# A minibinder for a Lactobacillaceae flavoprotein domain-containing protein

Target protein: MKRILLAGAMDATSQTFVRQLSENNQLQLTVYTPSAVTLPQTVTALTEETLDEGGLTAAMMDQDIVVALIPTIKLANTVTTLITAAQATGTSQVIVSRTDDIVELPGQIRDARRRLMTAHLNFDLVDGLAGVSTLLAVNPAPTAVFDPETSFPIEQMMS

Starting binder, 64 residues: MRELFAKFRRIARERGFSSRMSTKIKFAFIKKIYREGKSLNFDEMVEEFEKFVDEVEEELAKQQ

Backbone model:
């Protein structure tokens, strides 16, 4: 059983994507979203009007893969928040999906990539849900890229 | 961290909560601890989680 979190604003297309993923009984799906959603009972919905670092960190706990749905205009800043949350929870894989095709903000994309590269975490930046689908097909196991000896001990994280 | 989350999951399951409800309970608890800024060790976190689950059970009983 692979636990997957989808975080971000959701529209009809992303809800359809979640419904299709939920048909795979090898997946346990959670969504963390400010949007009103209609999803199968097998999908856990964590709904808040405003998504923040604390809520994202809480939602990312005990997840094998995190898929973040981020509009380009907010890309770099949201990636910073994701990195902080992933470090705090020890998340093994994060997929950042741009939810639009805006090309007029190359600085956002460049800055987001740079921040992901310097974080030394297993992050991917993709375009749209097709990119997410491709990565989920090739990553069947939640293999941590962290050295187990350098994983965050609970006592140090709680101190 | 994964050992603590697995312990939380086991506790919620032993109390009879579904996987869906267990996820919601863990989410609410971690948000509370995050906002309070407490520094707790493993045993203290488990104790606080069990108290939180007791509160959830009491609240659910009121809704009947």
């Amino acid at each position: 059983m692979k636990r997957i979190l989808l975080a971000g604003a959701m529209d009809a297309t992303s809800q359809t994507f979640v419904r299709q993923l939920s048909e795979n009984n090898q997946l346990q799906l959670t969504v963390y979203t400010p949007s009103a959603v209609t999803l199968p009972q097998t999908v856990t919905a964590l709904t808040e009007e405003t998504l923040d670092e604390g809520g994202l960190t809480a939602a990312m706990m005990d997840q094998d893969i995190v898929v973040a749905l981020i509009p380009t205009i907010k890309l770099a800043n949201t990636v910073t928040t994701l990195i902080t949350a992933a470090q705090a929870t020890g998340t093994s894989q994060v997929i950042v999906s741009r939810t639009d095709d805006i090309v007029e903000l190359p600085g956002q994309i460049r800055d987001a990539r740079r921040r992901l590269m310097t974080a030394h975490l297993n992050f991917d930046l993709v375009d749209g849900l097709a990119g997410v689908s491709t990565l989920l097909a090739v990553n069947p196991a939640p293999t941590a890229v962290f050295d187990p000896e350098t994983s965050f001990p609970i006592e140090q994280m709680m101190s | 961290m994964r050992e603590l989350f697995a312990k939380f999951r086991r506790i919620a399951r032993e109390r009879g909560f579904s996987s869906r409800m267990s996820t919601k309970i863990k989410f609410a608890f971690i948000k509370k601890i995050y906002r309070e800024g407490k520094s707790l060790n493993f045993d203290e976190m488990v104790e606080e989680f069990e108290k939180f689950v007791d509160e959830v059970e009491e609240e659910l009983a009121k809704q009947q």

The site spans the target's helical stretch from Glu53 to Ala59, the loop residues Met61 and Asp62, and neighbouring strands carrying Arg3, Tyr32, Thr44, Leu46 and Glu48. Loops around Gln41 and Gly90 flank it. The binder lays its second helix across this surface, with its first helix alongside.

All structures and binding effects here are computed and would need testing in the laboratory. Every mutation is made in the binder, on the best design so far, called the incumbent.

## The second helix and its surroundings

Does a mutant with serine in place of Met1, glutamine in place of Arg20 and valine in place of Ile30 gain or lose affinity?

It gains predicted affinity and becomes the incumbent. The binder shifts, and Gln20 hydrogen-bonds to the backbone of target Gln41. Val30 keeps isoleucine's contacts with target Ala58 and Met61, while Ser1, like methionine, only grazes the target. No single mutation can take the credit.

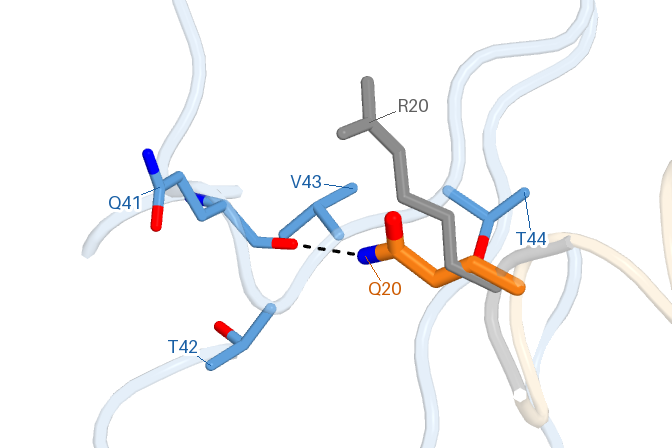
Glutamine in place of Arg20 near target Gln41 and Thr44, with the old side chain gray, the new one orange and target residues blue. Throughout, dashed lines are the polar contacts of just the one model drawn; the discussion ignores those that don't recur across predictions.

Should I expect glutamate in place of Lys26 to leave binding intact, or change it?

Expect a change for the worse. Lys26 rests on target Met61 and forms a salt bridge with Asp62, whereas glutamate makes no lasting contact. Its negative charge is probably unwelcome beside the aspartate.

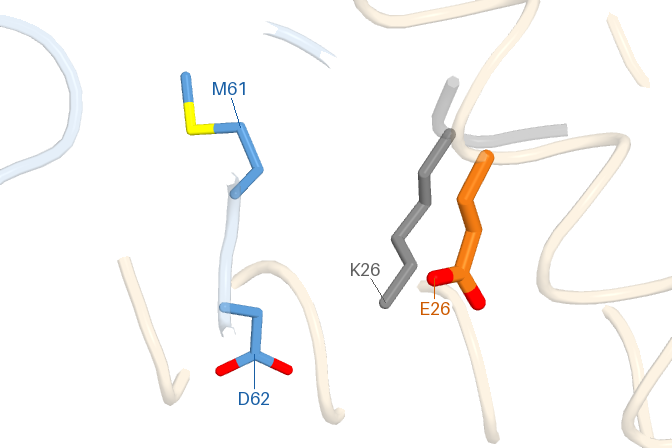
Glutamate in place of Lys26, near target Met61 and Asp62.

Is it neutral for binding to put valine in place of Phe5, aspartate in place of Phe27 and leucine in place of Tyr34?

No, it is predicted to be highly detrimental, and no reliable bound structure emerges. In the incumbent, Phe27 nestles among target Tyr32, Leu46, Glu48, Gly55, Ala58 and Ala59. Burying a carboxylate in this largely nonpolar pocket should be costly, though the other mutations may contribute.

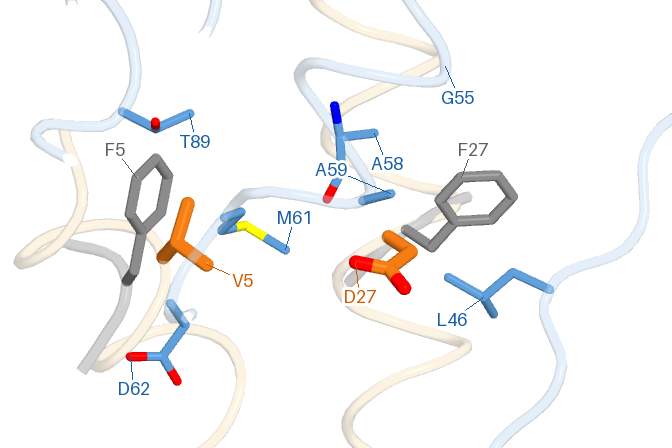
Aspartate in place of Phe27 and valine in place of Phe5, overlaid on the earlier pose near target Leu46, Ala58 and Met61.

Is the interaction likely to be reinforced by leucine in place of Phe5, tyrosine in place of Lys24 and glutamate in place of Lys26?

No, it is likely to be severely undermined, with no dependable placement of the binder. Glu26 is already unfavorable alone. Disturbing Phe5 against target Met61 and Lys24 against target Thr44 may add to the damage.

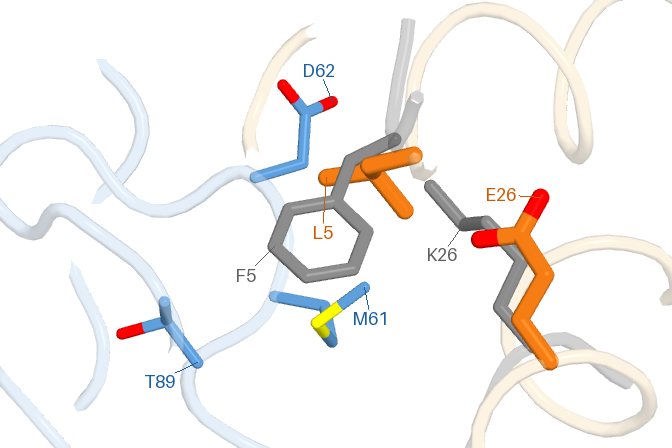
Leucine in place of Phe5 and glutamate in place of Lys26, near target Met61, Asp62 and Thr89.

Does affinity rise or fall with tyrosine in place of Phe8, lysine in place of Arg9 and leucine in place of Phe27?

Predicted affinity falls steeply, and the binding mode becomes uncertain. Each mutation looks conservative, but leucine lacks the broad, flat ring that fills the pocket, and lysine may not reproduce Arg9's salt bridge with target Asp62.

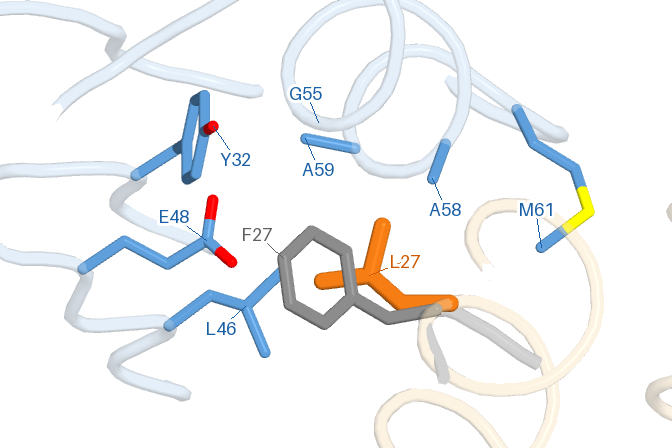
Leucine in place of Phe27, overlaid on the earlier pose near target Tyr32, Leu46 and Ala58.

Should I expect binding to change with glutamate in place of Arg2, aspartate in place of Arg9 and tyrosine in place of Phe27?

Yes, expect it to be much worse, with no convincing complex. Asp9 puts a negative charge where arginine paired with target Asp62, and Tyr27 adds a hydroxyl that the pocket may not accommodate. Either could be responsible.

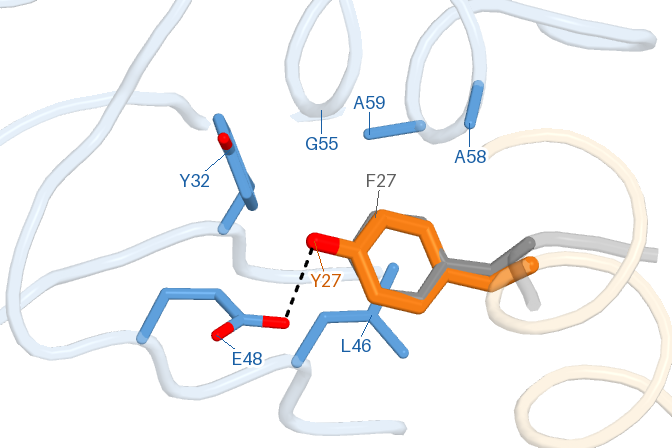
Tyrosine in place of Phe27, near target Tyr32, Leu46 and Glu48.

Are serine in place of Ala6, methionine in place of Phe27 and lysine in place of Tyr34 neutral together?

No, the predicted harm is large, and the binder finds no clear position. Ala6 has no stable contact to lose. The likelier causes are the missing rings: Phe27 in the pocket, and Tyr34, which hydrogen-bonds to target Glu53 and covers Gly54.

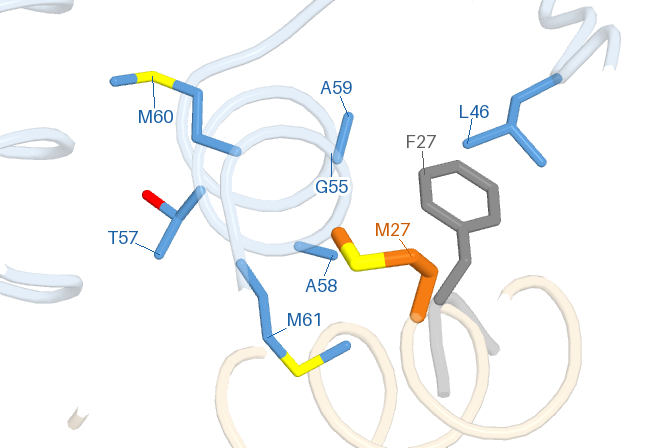
Methionine in place of Phe27, overlaid on the earlier pose near target Leu46, Ala58 and Ala59.

## Around target Met61 and Asp62

Are tryptophan in place of Phe8, serine in place of Arg9 and leucine in place of Val30 likely to reinforce the interaction?

No, they are likely to undermine it. Leu30 still touches target Ala58 and Met61, but the binder moves, Trp8 and Lys26 lose hold of Met61, and Ser9 gives up the salt bridge with target Asp62. That lost ion pair plausibly matters.

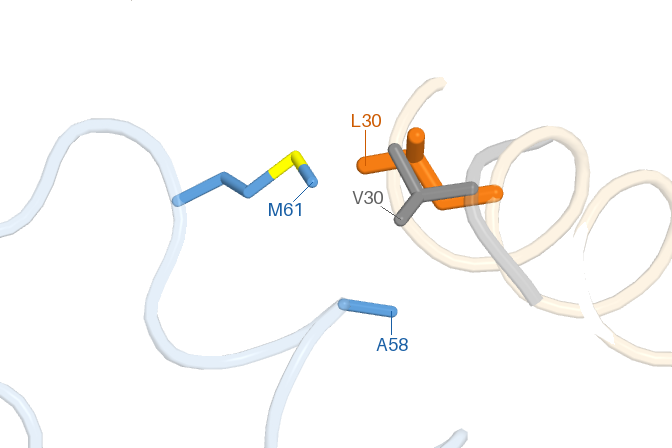
Leucine in place of Val30, near target Ala58 and Met61.

Does the mutant with glycine in place of Phe5 gain or lose affinity?

It gains a great deal of predicted affinity and becomes the incumbent. Phe5 leans on target Met61, Asp62 and Thr89, while glycine hardly touches the surface. However, binder Ser1 and Arg2 now form backbone-to-backbone hydrogen bonds with target Ala88 and Thr89, respectively. The ring apparently held the binder's N-terminus away, and the closer fit seems to outweigh the loss of Lys26's salt bridge.

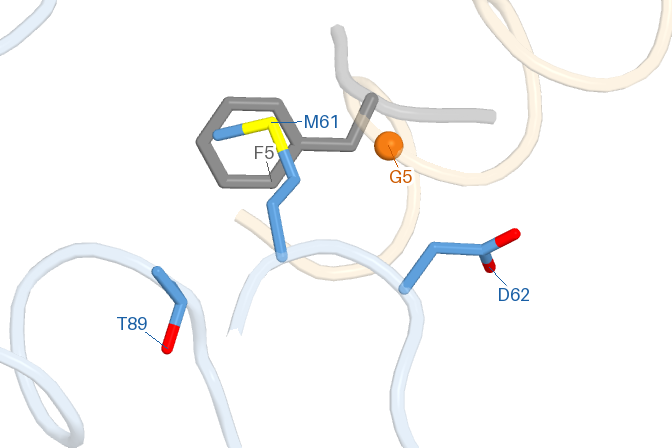
Glycine in place of Phe5, near target Met61, Asp62 and Thr89.

Should I expect lysine in place of Ala6, isoleucine in place of Val30 and aspartate in place of Ser39 to leave binding intact?

No, expect it to weaken. The mutated positions keep much the same contacts and explain little. Binder Lys26, though, regains its salt bridge with target Asp62 while losing its packing and backbone hydrogen bond at Met61. It also nears the positive target Arg3, possibly a poor trade.

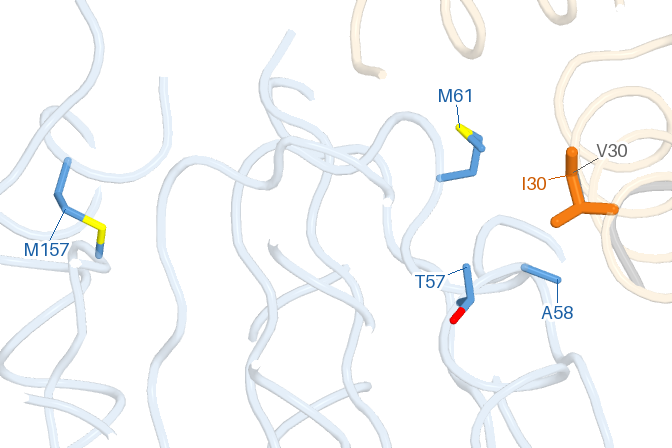
Isoleucine in place of Val30, near target Thr57, Ala58 and Met61.

Is the combination of histidine in place of Ala6, glycine in place of Ser19 and leucine in place of Phe27 neutral?

No, it is strongly detrimental in the prediction, leaving no trustworthy bound arrangement. Glycine removes Ser19's hydrogen bond to target Gln28 and may loosen the helix. Leu27 is again a suspect, though again not tested alone.

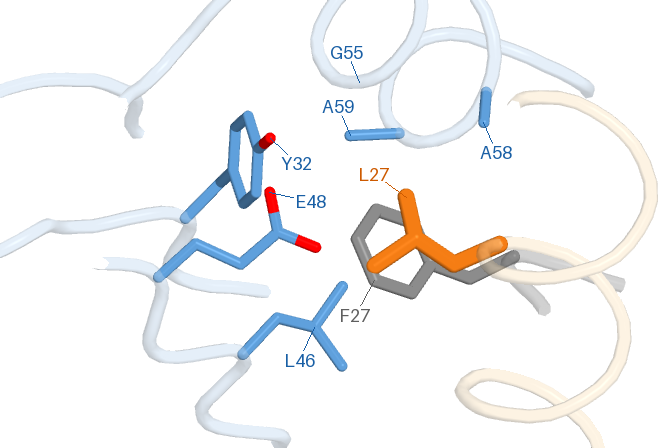
Leucine in place of Phe27, near target Tyr32, Leu46 and Ala58.

## The edges of the site and the pocket between them

Is binding likely to be reinforced by aspartate in place of Ser1, tyrosine in place of Lys31 and glutamine in place of Tyr34?

No, it is likely to be undermined. Asp1 adds a backbone bond to target Thr89, and Tyr31 trades the salt bridge with target Glu48 for a hydrogen bond to Asp52. Gln34 loses target Glu53, and as the binder shifts, Gln20 leaves target Gln41 and Thr44. The losses seem to dominate.

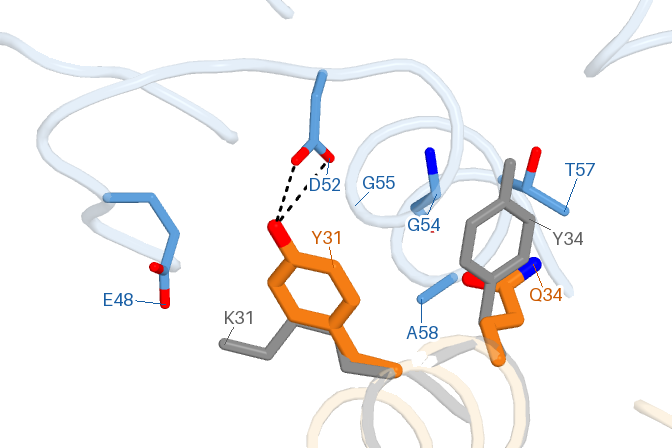
Tyrosine in place of Lys31 and glutamine in place of Tyr34 near target Glu48, Asp52 and Gly54, with the old binder overlaid on the new pose.

Is affinity gained or lost with lysine in place of Arg2, histidine in place of Arg9 and isoleucine in place of Phe27?

Much of the predicted affinity is lost, and no credible complex forms. Histidine is shorter than arginine and mostly uncharged, making it a poor partner for target Asp62. Branched isoleucine probably fits Phe27's pocket badly.

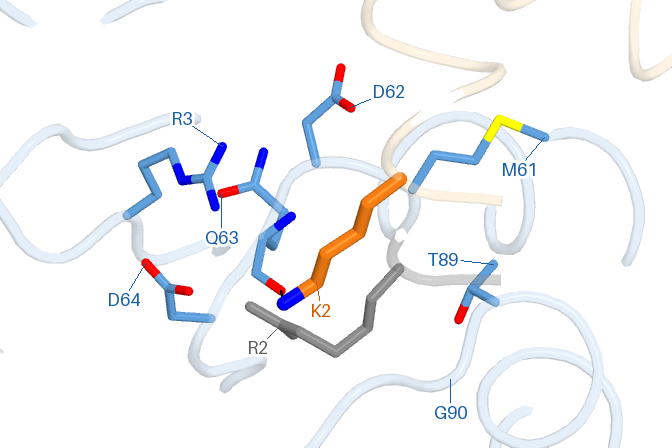
Lysine in place of Arg2, near target Asp64, Thr89 and Gly90.

Should I expect lysine in place of Arg2, aspartate in place of Ser19 and isoleucine in place of Lys26 to change binding?

Yes, expect a change for the better, making this mutant the incumbent. Lys2 gives up a salt bridge with target Asp64 but hydrogen-bonds to Ser92. Asp19 exchanges a hydrogen bond to target Gln28 for a salt bridge with Arg3, and Ile26 offers a nonpolar surface to target Met61. Their separate contributions are unknown.

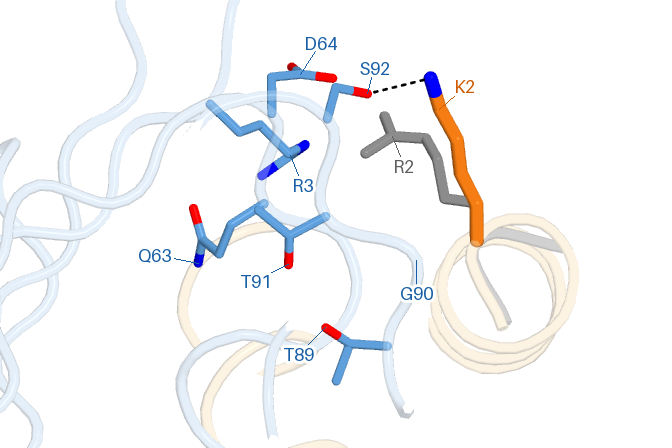
Lysine in place of Arg2, near target Asp64, Thr89 and Ser92.

Is it neutral to put arginine in place of Lys2, tyrosine in place of Gly5 and tyrosine in place of Gln20?

No, predicted binding suffers badly. Tyr5 presses on target Met61 and Asp62, the binder shifts, and its first two residues lose their backbone bonds. Tyr20 drops the hydrogen bonds to target Gln41 and Thr42, and Asp19 parts from target Arg3. A ring at position 5 again appears to act as a wedge.

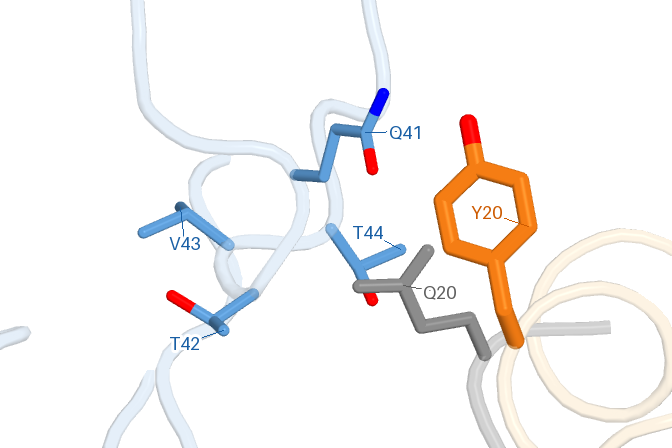
Tyrosine in place of Gln20, near target Gln41, Thr42 and Thr44.

Is the interaction likely to be reinforced by serine in place of Lys2, tryptophan in place of Phe8 and leucine in place of Tyr34?

No, it is likely left about as is, and the incumbent stays. Hydrogen bonds from binder positions 1, 2 and 34 disappear. New packing, by Trp8 on target Met61 and Leu34 on target Thr57, may compensate.

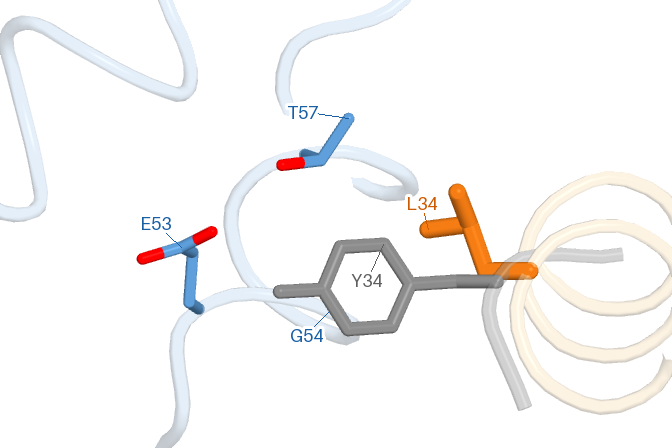
Leucine in place of Tyr34, near target Glu53, Gly54 and Thr57.

Does a mutant with lysine in place of Ala6, asparagine in place of Gln20 and histidine in place of Glu50 gain or lose affinity?

Neither; predicted affinity is roughly conserved, so the incumbent remains. The shorter Asn20 hydrogen-bonds to target Thr44 instead of the Gln41 and Thr42 backbone, apparently a fair exchange. Lys6 only brushes target Asp62, and His50 stays off the interface.

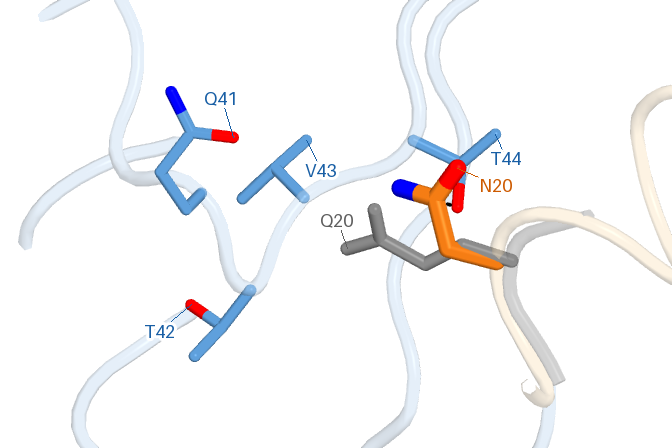
Asparagine in place of Gln20, near target Gln41, Thr42 and Thr44.

Should I expect binding to stay intact with tyrosine in place of Ala6, tyrosine in place of Gln20 and arginine in place of Phe27?

No, expect it to deteriorate sharply, with no well-defined binding mode. Arginine brings a charge to a mostly nonpolar pocket, for which nearby target Glu48 may not compensate. Tyr20 may also forfeit glutamine's hydrogen bonds.

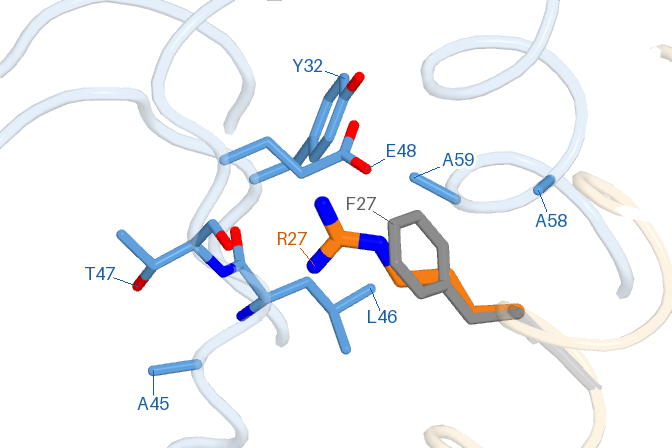
Arginine in place of Phe27, overlaid on the earlier pose near target Tyr32, Leu46 and Glu48.

Are lysine in place of Ser1, tyrosine in place of Lys2 and alanine in place of Arg9 neutral for binding?

No, they are predicted to be very damaging. Lys1 and Tyr2 merely skim the target around Thr89, without the backbone bonds. Ala9 cannot pair with target Asp62, and binder Asp19 loses its bridge to target Arg3. Losing these neighbouring anchors together probably explains the drop.

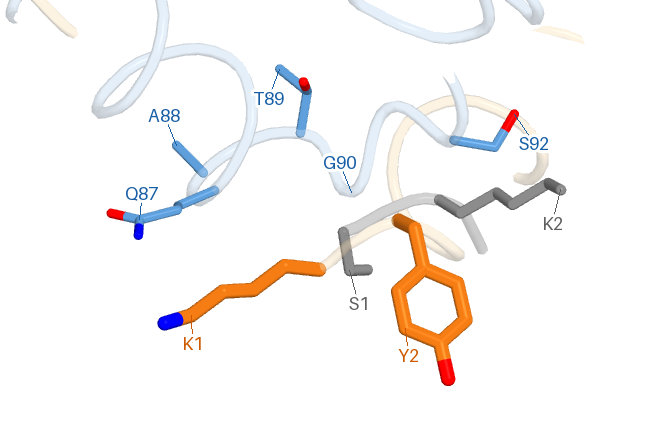
Lysine in place of Ser1 and tyrosine in place of Lys2, near target Ala88, Thr89 and Gly90.

## What this target wants from a binder

The best design carries Ser1, Lys2, Gly5, Asp19, Gln20, Ile26 and Val30 as its mutations. It has a confidently modelled interface and is predicted to bind far better than the start.

Final sequence: SKELGAKFRRIARERGFSDQMSTKIIFAFVKKIYREGKSLNFDEMVEEFEKFVDEVEEELAKQQ

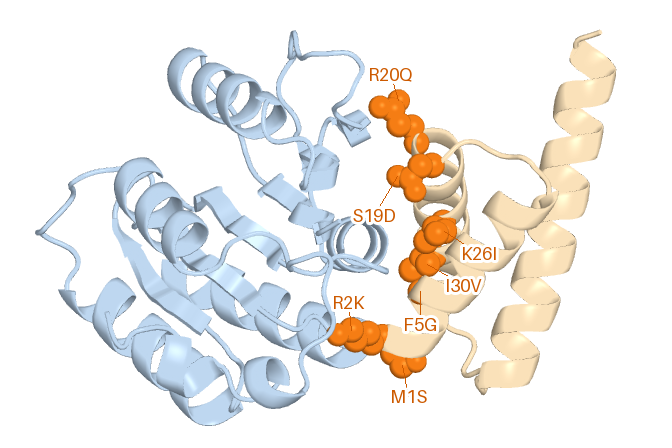
The final complex, with the target pale blue, the binder pale orange and side chains that differ from the start as orange spheres.

The predictions favor phenylalanine at binder position 27, in the pocket by target Tyr32, Leu46 and Ala58. Every mutant replacing it loses a reliable pose, although all carry other mutations too. Glycine at position 5 gives the clearest single gain, apparently letting Ser1 and Lys2 bond to the target backbone at Ala88 and Thr89.

Around this core, they favor nonpolar Ile26 and Val30 against target Met61, and complementary charges: binder Arg9 with target Asp62, binder Asp19 with target Arg3, and binder Lys31 with target Glu48. Position 20 suits an amide beside target Thr44. Position 34 takes tyrosine over target Gly54, with leucine tolerated in one combination.

The changes to avoid, on these predictions, are bulk at position 5, a negative charge at 26, and replacement of Arg9 or Phe27.